# A nanobody on the helical face of a DUF465 protein

The nanobody covered a helical surface of the DUF465 domain-containing protein from a Gammaproteobacteria bacterium. One stretch of this surface ran from lysines and a glutamine through an acidic patch to nonpolar side chains, and another mixed arginines with leucines.

Target sequence: MRCNPTGVQVINNPLTNEEIQALRKKLDQLRLEHRDLDDIIDHLIHSDYPDQLQLKRLKTRKLRLKDLIKQVESRLIPDLDA

Starting nanobody: QVQLQQSGGGLVQAGGSLRLSCAASGRTSSRPVMGWFRQAPGKEREFVGGINWSADYTTYADSVRGRFTISRDDAKATVYLQMNSLKPEDTAVYYCATASSAAILEYNPSSAIWGQGTQVTVSS

The two are predicted to dock like this:
């Protein structure tokens, strides 16, 4: 009586190839947006008398992009042990 | 070799709605970024909004947030600007543009590829 349901093969996450390709494209684009925004923030920080309200908005947007990147990375679990 | 063709402008009463279109041809069909600017007579060109549709990432200027919406028809490689609750202050020539990212389009637009412009006139 040692048999249990663990003898059933674990079903992989059901992402289709089309879904994986869409997520990888989305991830590439989110990383591009994050990099470009980071470069813009760096440029503004080193300018004469930077607009602090604008910088706060851009830094908040950068954090949002980072969160979106993490969400997409986690959905691509087939490249990691699920 | 990239071209943007605009349509949909015109005259509308205050409080009304109008939809602008921007169709991409050439190699921009693979670029997921498009945005909108406007320029009123005697004023500097200003950012209205932009989309990176592959990233599901959209931004708007504060002056139009809640009234304007950007959408895309992937099959037509066309981006739309739906303008609601129009005010006389929205009167301008509207331009669509594309760049490498929505961030670049909004904050460093000198590298953008521009459409020809579409007049929008909002009467009171």

All structures were predicted, and each outcome came from comparing computed interfaces, with nothing measured. Residues are numbered sequentially along each chain, not by an antibody scheme. Each mutant was built from, and compared with, the best design so far, called the template.

In the starting model, the nanobody's CDR2 loop reached target residues including Lys25, Gln29 and Glu33, with Pro32 of CDR1 also against Gln29. CDR3 covered the target's Glu33 and Asp36 and extended to its Ile40, Leu58 and Arg61.

## CDR2 and CDR3 around target Gln29 and Arg61

N52S+S54P came out far behind the starting design in the prediction. In CDR2, Asn52 had hydrogen-bonded to target Gln29 and Glu33, and Ser54 had rested against target Lys25 and Gln29. The mutant could not be placed reliably on the target. A serine may have been too short to keep those bonds, or proline may have strained the loop.

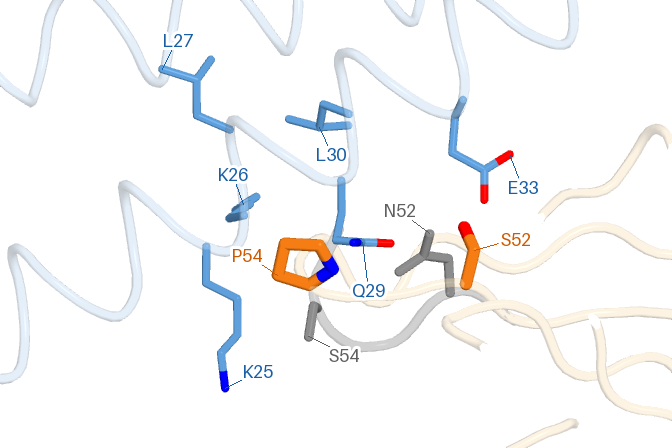
N52S+S54P is laid onto the template's pose near target Lys25, Gln29 and Glu33, with old side chains gray, new ones orange and target residues blue. These views use one predicted model apiece and draw its polar contacts as dashes; some don't hold up in repeat predictions, and the text doesn't count them.

The prediction also put S54G+S100N+E106S far behind. Besides removing the Ser54 side chain, it altered CDR3, where Ser100 had grazed target Leu32 and Asp36 and Glu106 had formed a salt bridge with target Arg61. No dependable pose emerged. Loss of the charge pair was a plausible cause, although the mutations were not separated.

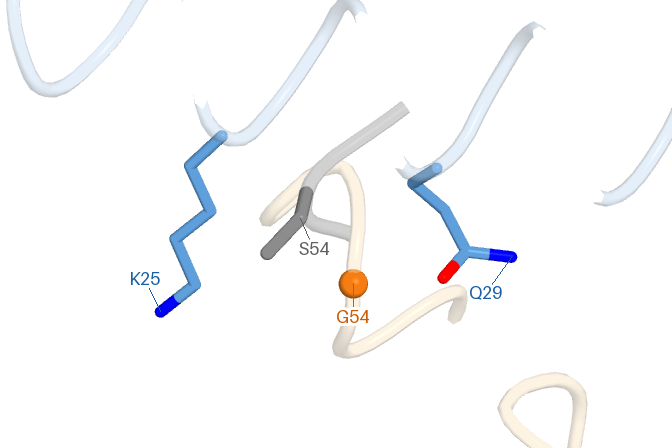
S54G is shown beside target Lys25 and Gln29.

S54D+D56G fell far behind in the prediction, with its position on the target uncertain. It removed the CDR2 carboxylate that had lain at the edge of contact with target Lys26 and introduced another where Ser54 had met target Lys25 and Gln29. The charge may have been poorly placed, or glycine may have loosened the turn.

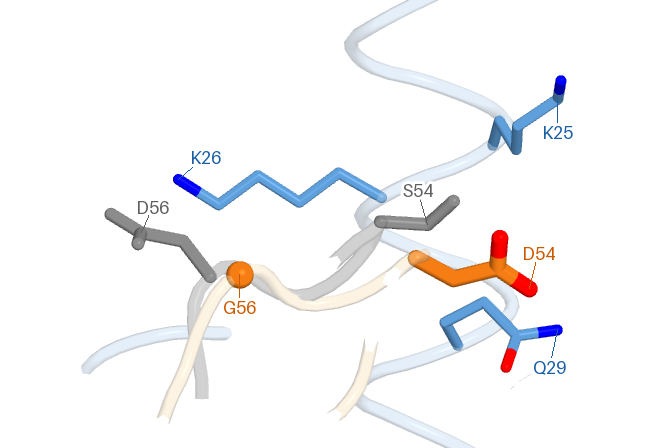
S54D+D56G is overlaid on the template's pose with target Lys25, Lys26 and Gln29.

The single mutation Y107I came out behind in the prediction. Tyr107 of CDR3 had packed against target Ile40 and Leu58 and hydrogen-bonded to target Arg61. Isoleucine kept only the Ile40 contact, and the binder's Thr59 also lost its packing against Arg61. Nonpolar character alone apparently could not replace the reach and hydroxyl group of tyrosine.

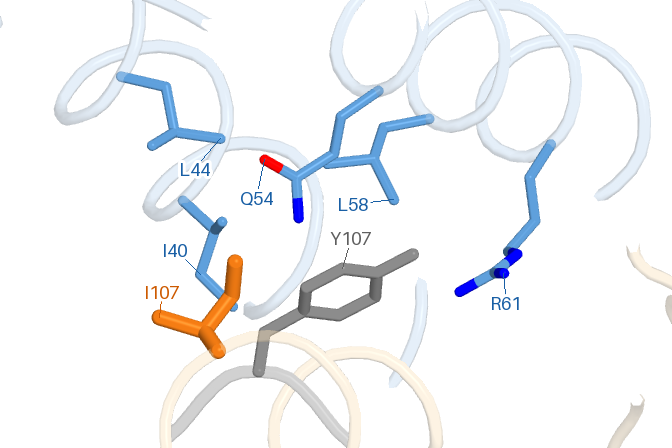
Y107I is shown among target Ile40, Leu58 and Arg61.

With A55N+Y57W, the nanobody landed far behind in the prediction. In CDR2, Ala55 had fitted against target Gln29 and Leu30, and Tyr57 against target Glu33, Arg64 and Leu65. Both replacements were larger, so crowding was possible, but there was no trustworthy model of the complex to confirm it.

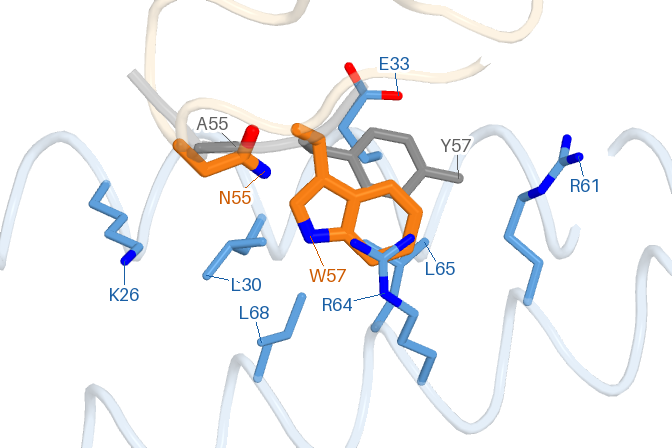
A55N+Y57W is laid onto the template's pose near target Leu30, Glu33, Arg64 and Leu65.

## CDR3 at target Glu33 and Asp36

S54Q+A103V came out ahead in the prediction and became the template. The binder's Gln54 touched target Lys25 and Gln29, as serine had. In CDR3, Val103 kept alanine's backbone hydrogen bond to target Glu33 and its packing against Asp36 and Leu37, and added packing against Glu33. The branched side chain probably filled this part of the helix surface better, though either mutation could have contributed.

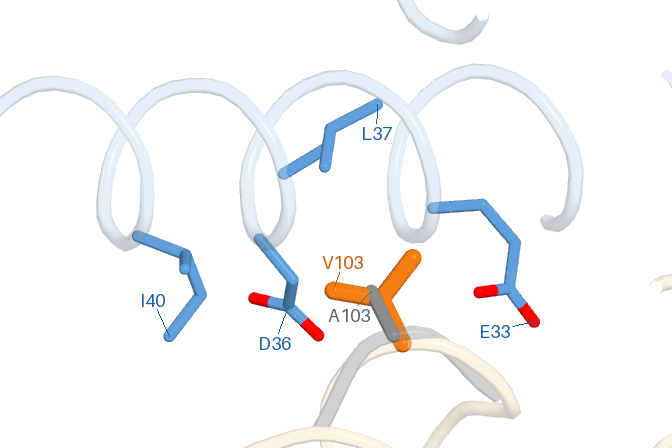
A103V is shown against target Glu33, Asp36, Leu37 and Ile40.

V103G dropped far behind the new template in the prediction. Glycine lost the backbone hydrogen bond and all of valine's packing, leaving only a faint contact with target Ile40. The binder's Ile104 also parted from target Asp36, and its Gln54 from target Lys25. A side chain at 103 thus seemed both to cover the helix and to hold the backbone in position.

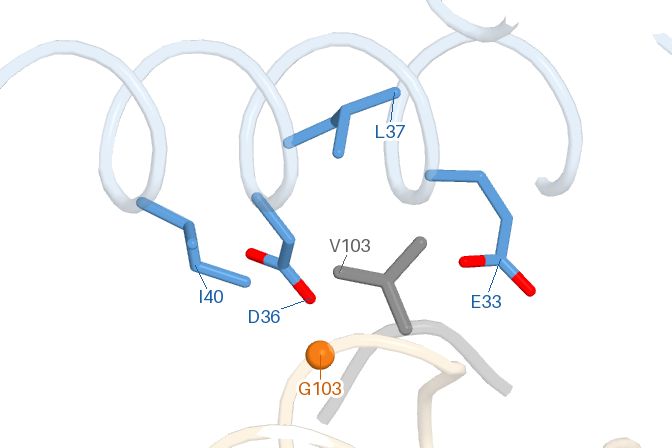
V103G is shown with target Glu33, Asp36, Leu37 and Ile40.

## The loops along the target helices

P32W+S100D came out far behind in the prediction and had no well-defined pose. The binder's Pro32 had lain against target Gln29, while its Ser100 had only brushed target Leu32. Tryptophan may have been too bulky for the CDR1 site, and aspartate may have been repelled by the nearby acidic patch.

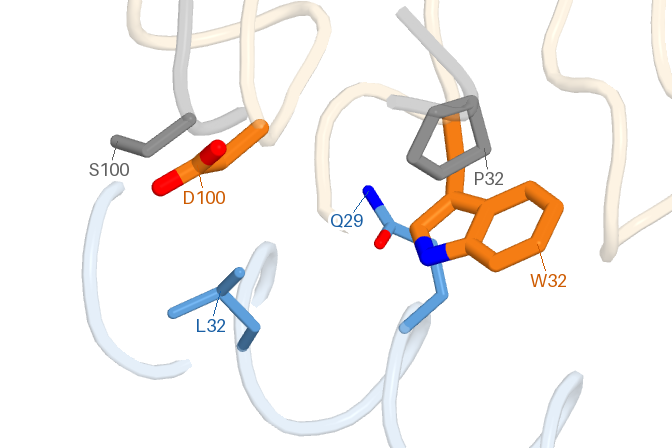
P32W+S100D is shown near target Gln29 and Leu32.

In the prediction, Q54R+Y57F finished far behind, and the nanobody shifted on the target. Its Arg54 only skimmed target Lys25 and Leu32, where glutamine had packed against Lys25 and Gln29. Its Tyr57 had contacted target Glu33, Arg61, Arg64 and Leu65, whereas Phe57 lay against Gln29. CDR3 gained contacts, but the binder's Asn52 lost its bond to Glu33 and its Ala55 lost its packing. A positive charge near the target lysines, or the missing hydroxyl, may have displaced CDR2.

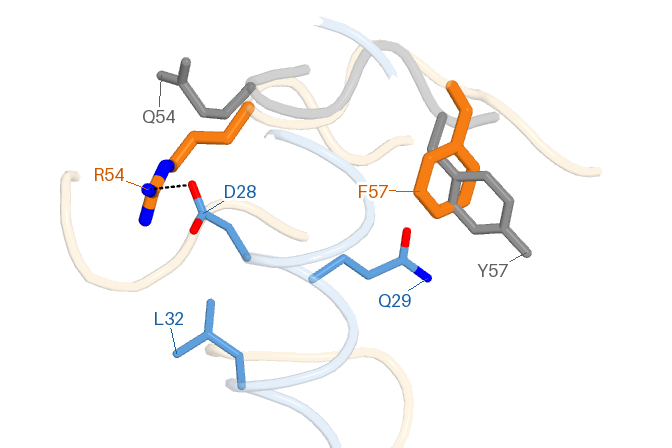
Q54R+Y57F is shown near target Asp28, Gln29 and Leu32, with the template laid onto the mutant's pose.

N52T+T59R likewise ended far behind in the prediction, without a reliable pose. In CDR2, threonine lacked the amide of Asn52, which had bonded to target Gln29 and Glu33. Arginine put a positive charge where Thr59 had leaned on target Arg61. Lost hydrogen bonds or charge repulsion could each have accounted for the result.

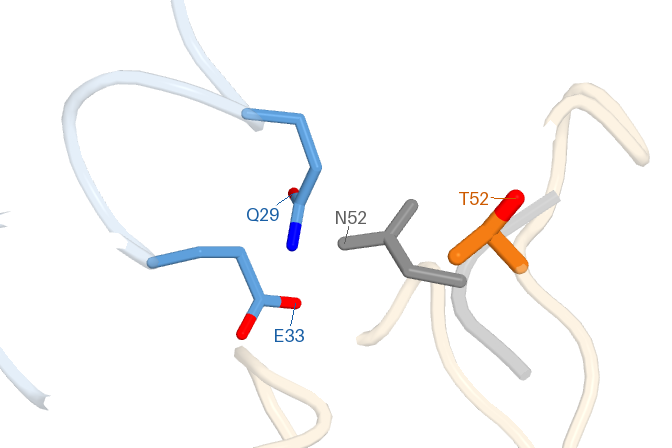
N52T is shown beside target Gln29 and Glu33.

The prediction left S101M+Y107D far behind. In CDR3, Ser101 had touched target Leu32 and hydrogen-bonded to Asp36, a role poorly suited to methionine. Aspartate at 107 could in principle have paired with target Arg61, but it removed the ring that had covered Ile40 and Leu58. The mutant's placement was too uncertain to show which change mattered more.

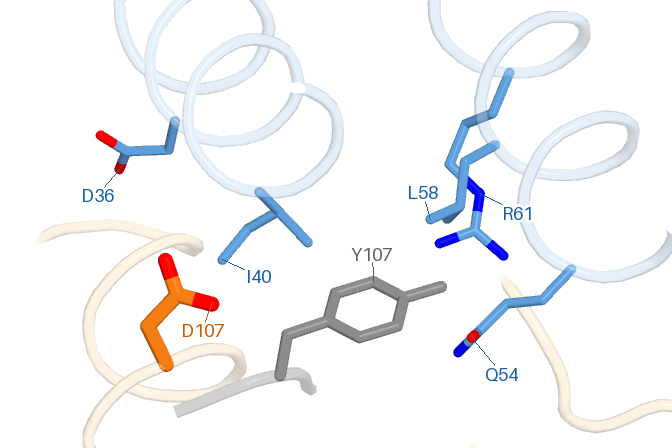
Y107D is overlaid on the template's pose near target Ile40, Leu58 and Arg61.

Q54T+D56E+T58Q moved ahead in the prediction, and all three CDR2 mutations were carried forward. Thr54 retained the packing against target Lys25 and Gln29. The template's Asp56 had by then formed a salt bridge with target Lys26, which Glu56 preserved. Thr58 had grazed target Arg64, and Gln58 made no consistent contact. These nearly unchanged contacts did not explain the gain.

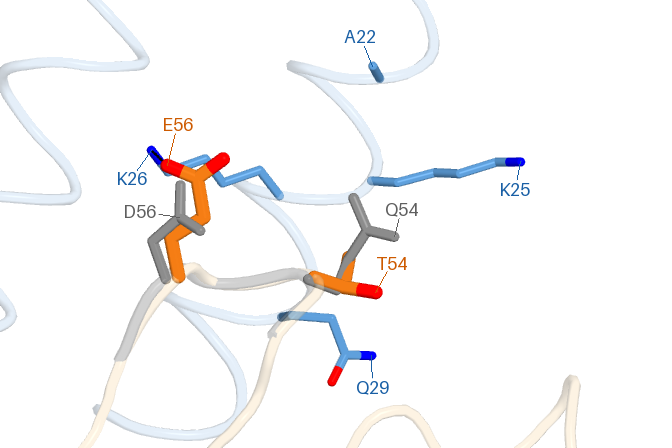
Q54T+D56E is shown with target Lys25, Lys26 and Gln29.

P32Y+V33H+T54Y came out far behind that template in the prediction. It placed rings where the binder's Pro32 and Thr54 had both met target Gln29, and where its Val33 had lightly touched target Glu33. No convincing pose was found, perhaps because the added bulk kept CDR1 and CDR2 off the helix.

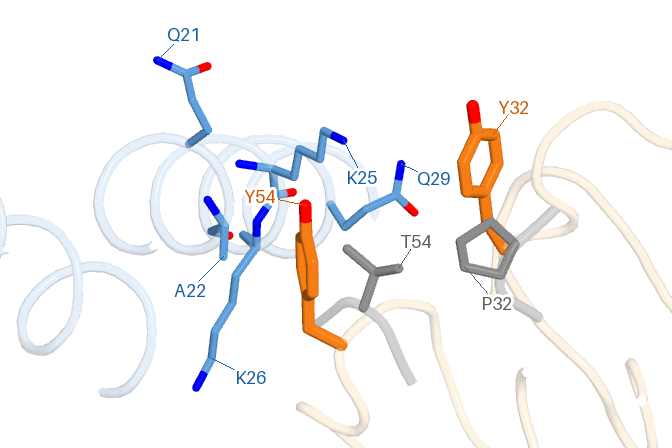
P32Y+T54Y is laid onto the template's pose near target Lys25, Lys26 and Gln29.

## CDR3 positions 101 and 102 on the acidic patch

S101N alone fell far behind in the prediction. The binder's Ser101 had packed against target Leu32 while hydrogen-bonding to Asp36, and the mutant could not be positioned with confidence. Since asparagine can also donate hydrogen bonds, the site appeared to depend on serine's small size or precise geometry.

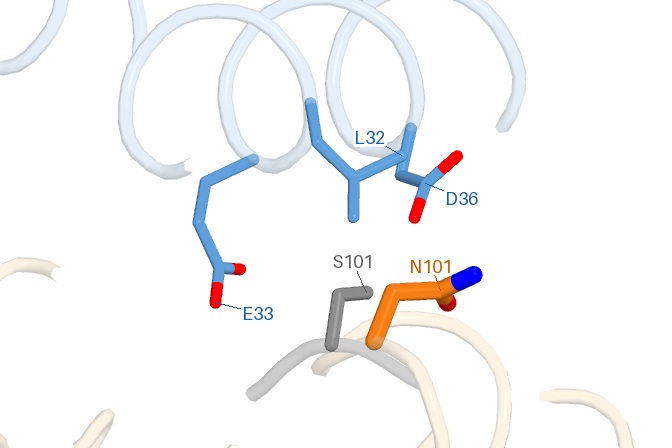
S101N is overlaid on the template's pose beside target Leu32, Glu33 and Asp36.

P32N+A102R came out far behind in the prediction. The binder's Ala102 had hydrogen-bonded to target Glu33 through its backbone. In a shifted pose, Arg102 formed a salt bridge with Glu33 but also sat close to the like charge of target Arg61. The binder's Asn32 lacked proline's contact with target Gln29, and its Asn52 lost its bonds to Gln29 and Glu33. The salt bridge and new CDR3 contacts with target Asp36 and Ile40 apparently did not compensate.

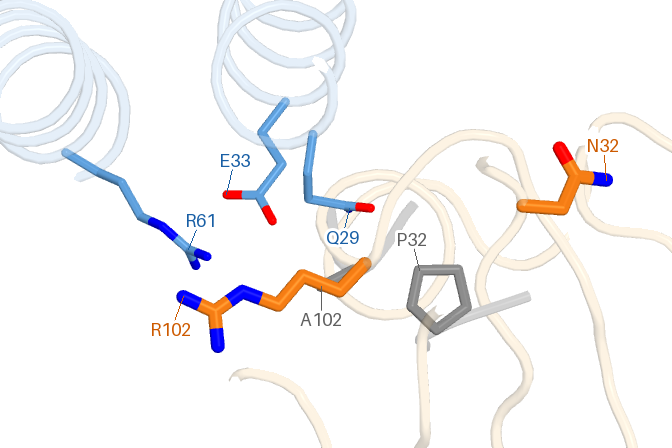
P32N+A102R is shown with target Gln29, Glu33 and Arg61.

The prediction placed A102L ahead, and the mutation was kept. Leu102 preserved the backbone hydrogen bond to target Glu33 and made no new contact of its own. Elsewhere, the binder's Tyr57 gained packing against target Leu68, while its Asn52 stopped packing against Glu33 but kept its hydrogen bonds. The uncharged leucine may have helped indirectly, by adjusting how the loops sat together.

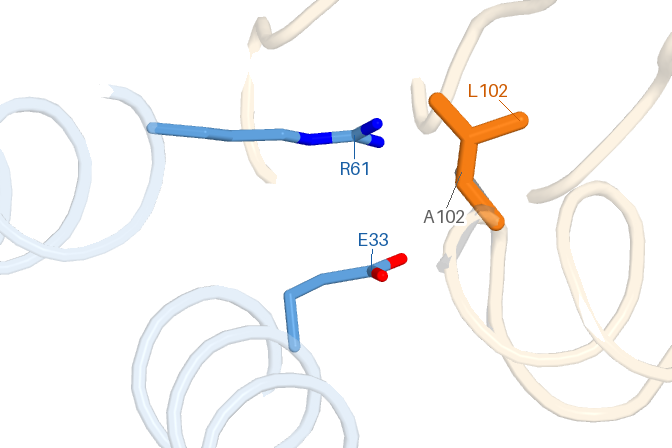
A102L is shown near target Glu33 and Arg61.

## The whole interface

The best design carried S54T+D56E+T58Q+A102L+A103V. It came out far ahead of the starting nanobody in the prediction, and its interface was modelled with confidence.

Final nanobody: QVQLQQSGGGLVQAGGSLRLSCAASGRTSSRPVMGWFRQAPGKEREFVGGINWTAEYQTYADSVRGRFTISRDDAKATVYLQMNSLKPEDTAVYYCATASSLVILEYNPSSAIWGQGTQVTVSS

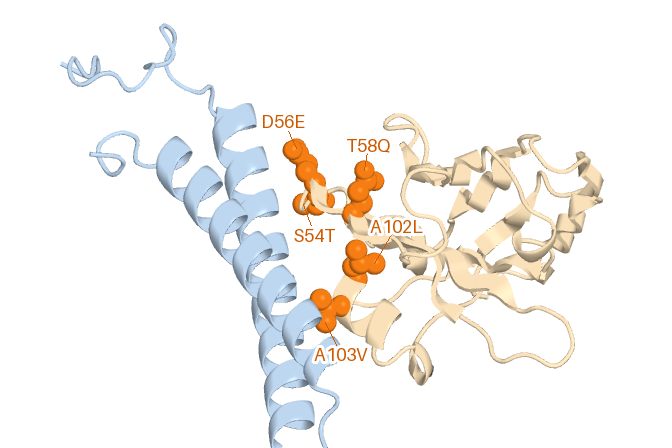
The final complex is shown with the target pale blue, the binder pale orange and side chains that differ from the start as orange spheres.

The predictions favored a CDR3 lying close along the target's acidic patch, with the backbone at 102 and 103 bonded to Glu33 and a small serine at 101 bonded to Asp36. Aliphatic side chains suited this segment, with leucine at 102 and valine at 103 in the best design. The binder's Tyr107 was preferred over target Ile40 and Leu58, and its Glu106 stayed paired with target Arg61.

In CDR2, the favored design kept Asn52 bonded to target Gln29 and Glu33, a small Ala55 against target Leu30, and Tyr57 against target Arg61, Leu65 and Leu68. It also had a neutral polar residue at 54 and an acidic one at 56, facing target Lys26.

The predictions argued directly against glycine at binder position 103, asparagine at 101 and isoleucine at 107. Less certainly, because those mutations came in combinations, they disfavored replacing the binder's Pro32, Asn52 or Glu106, adding large rings near target Gln29, and placing arginine near the target's own positive charges.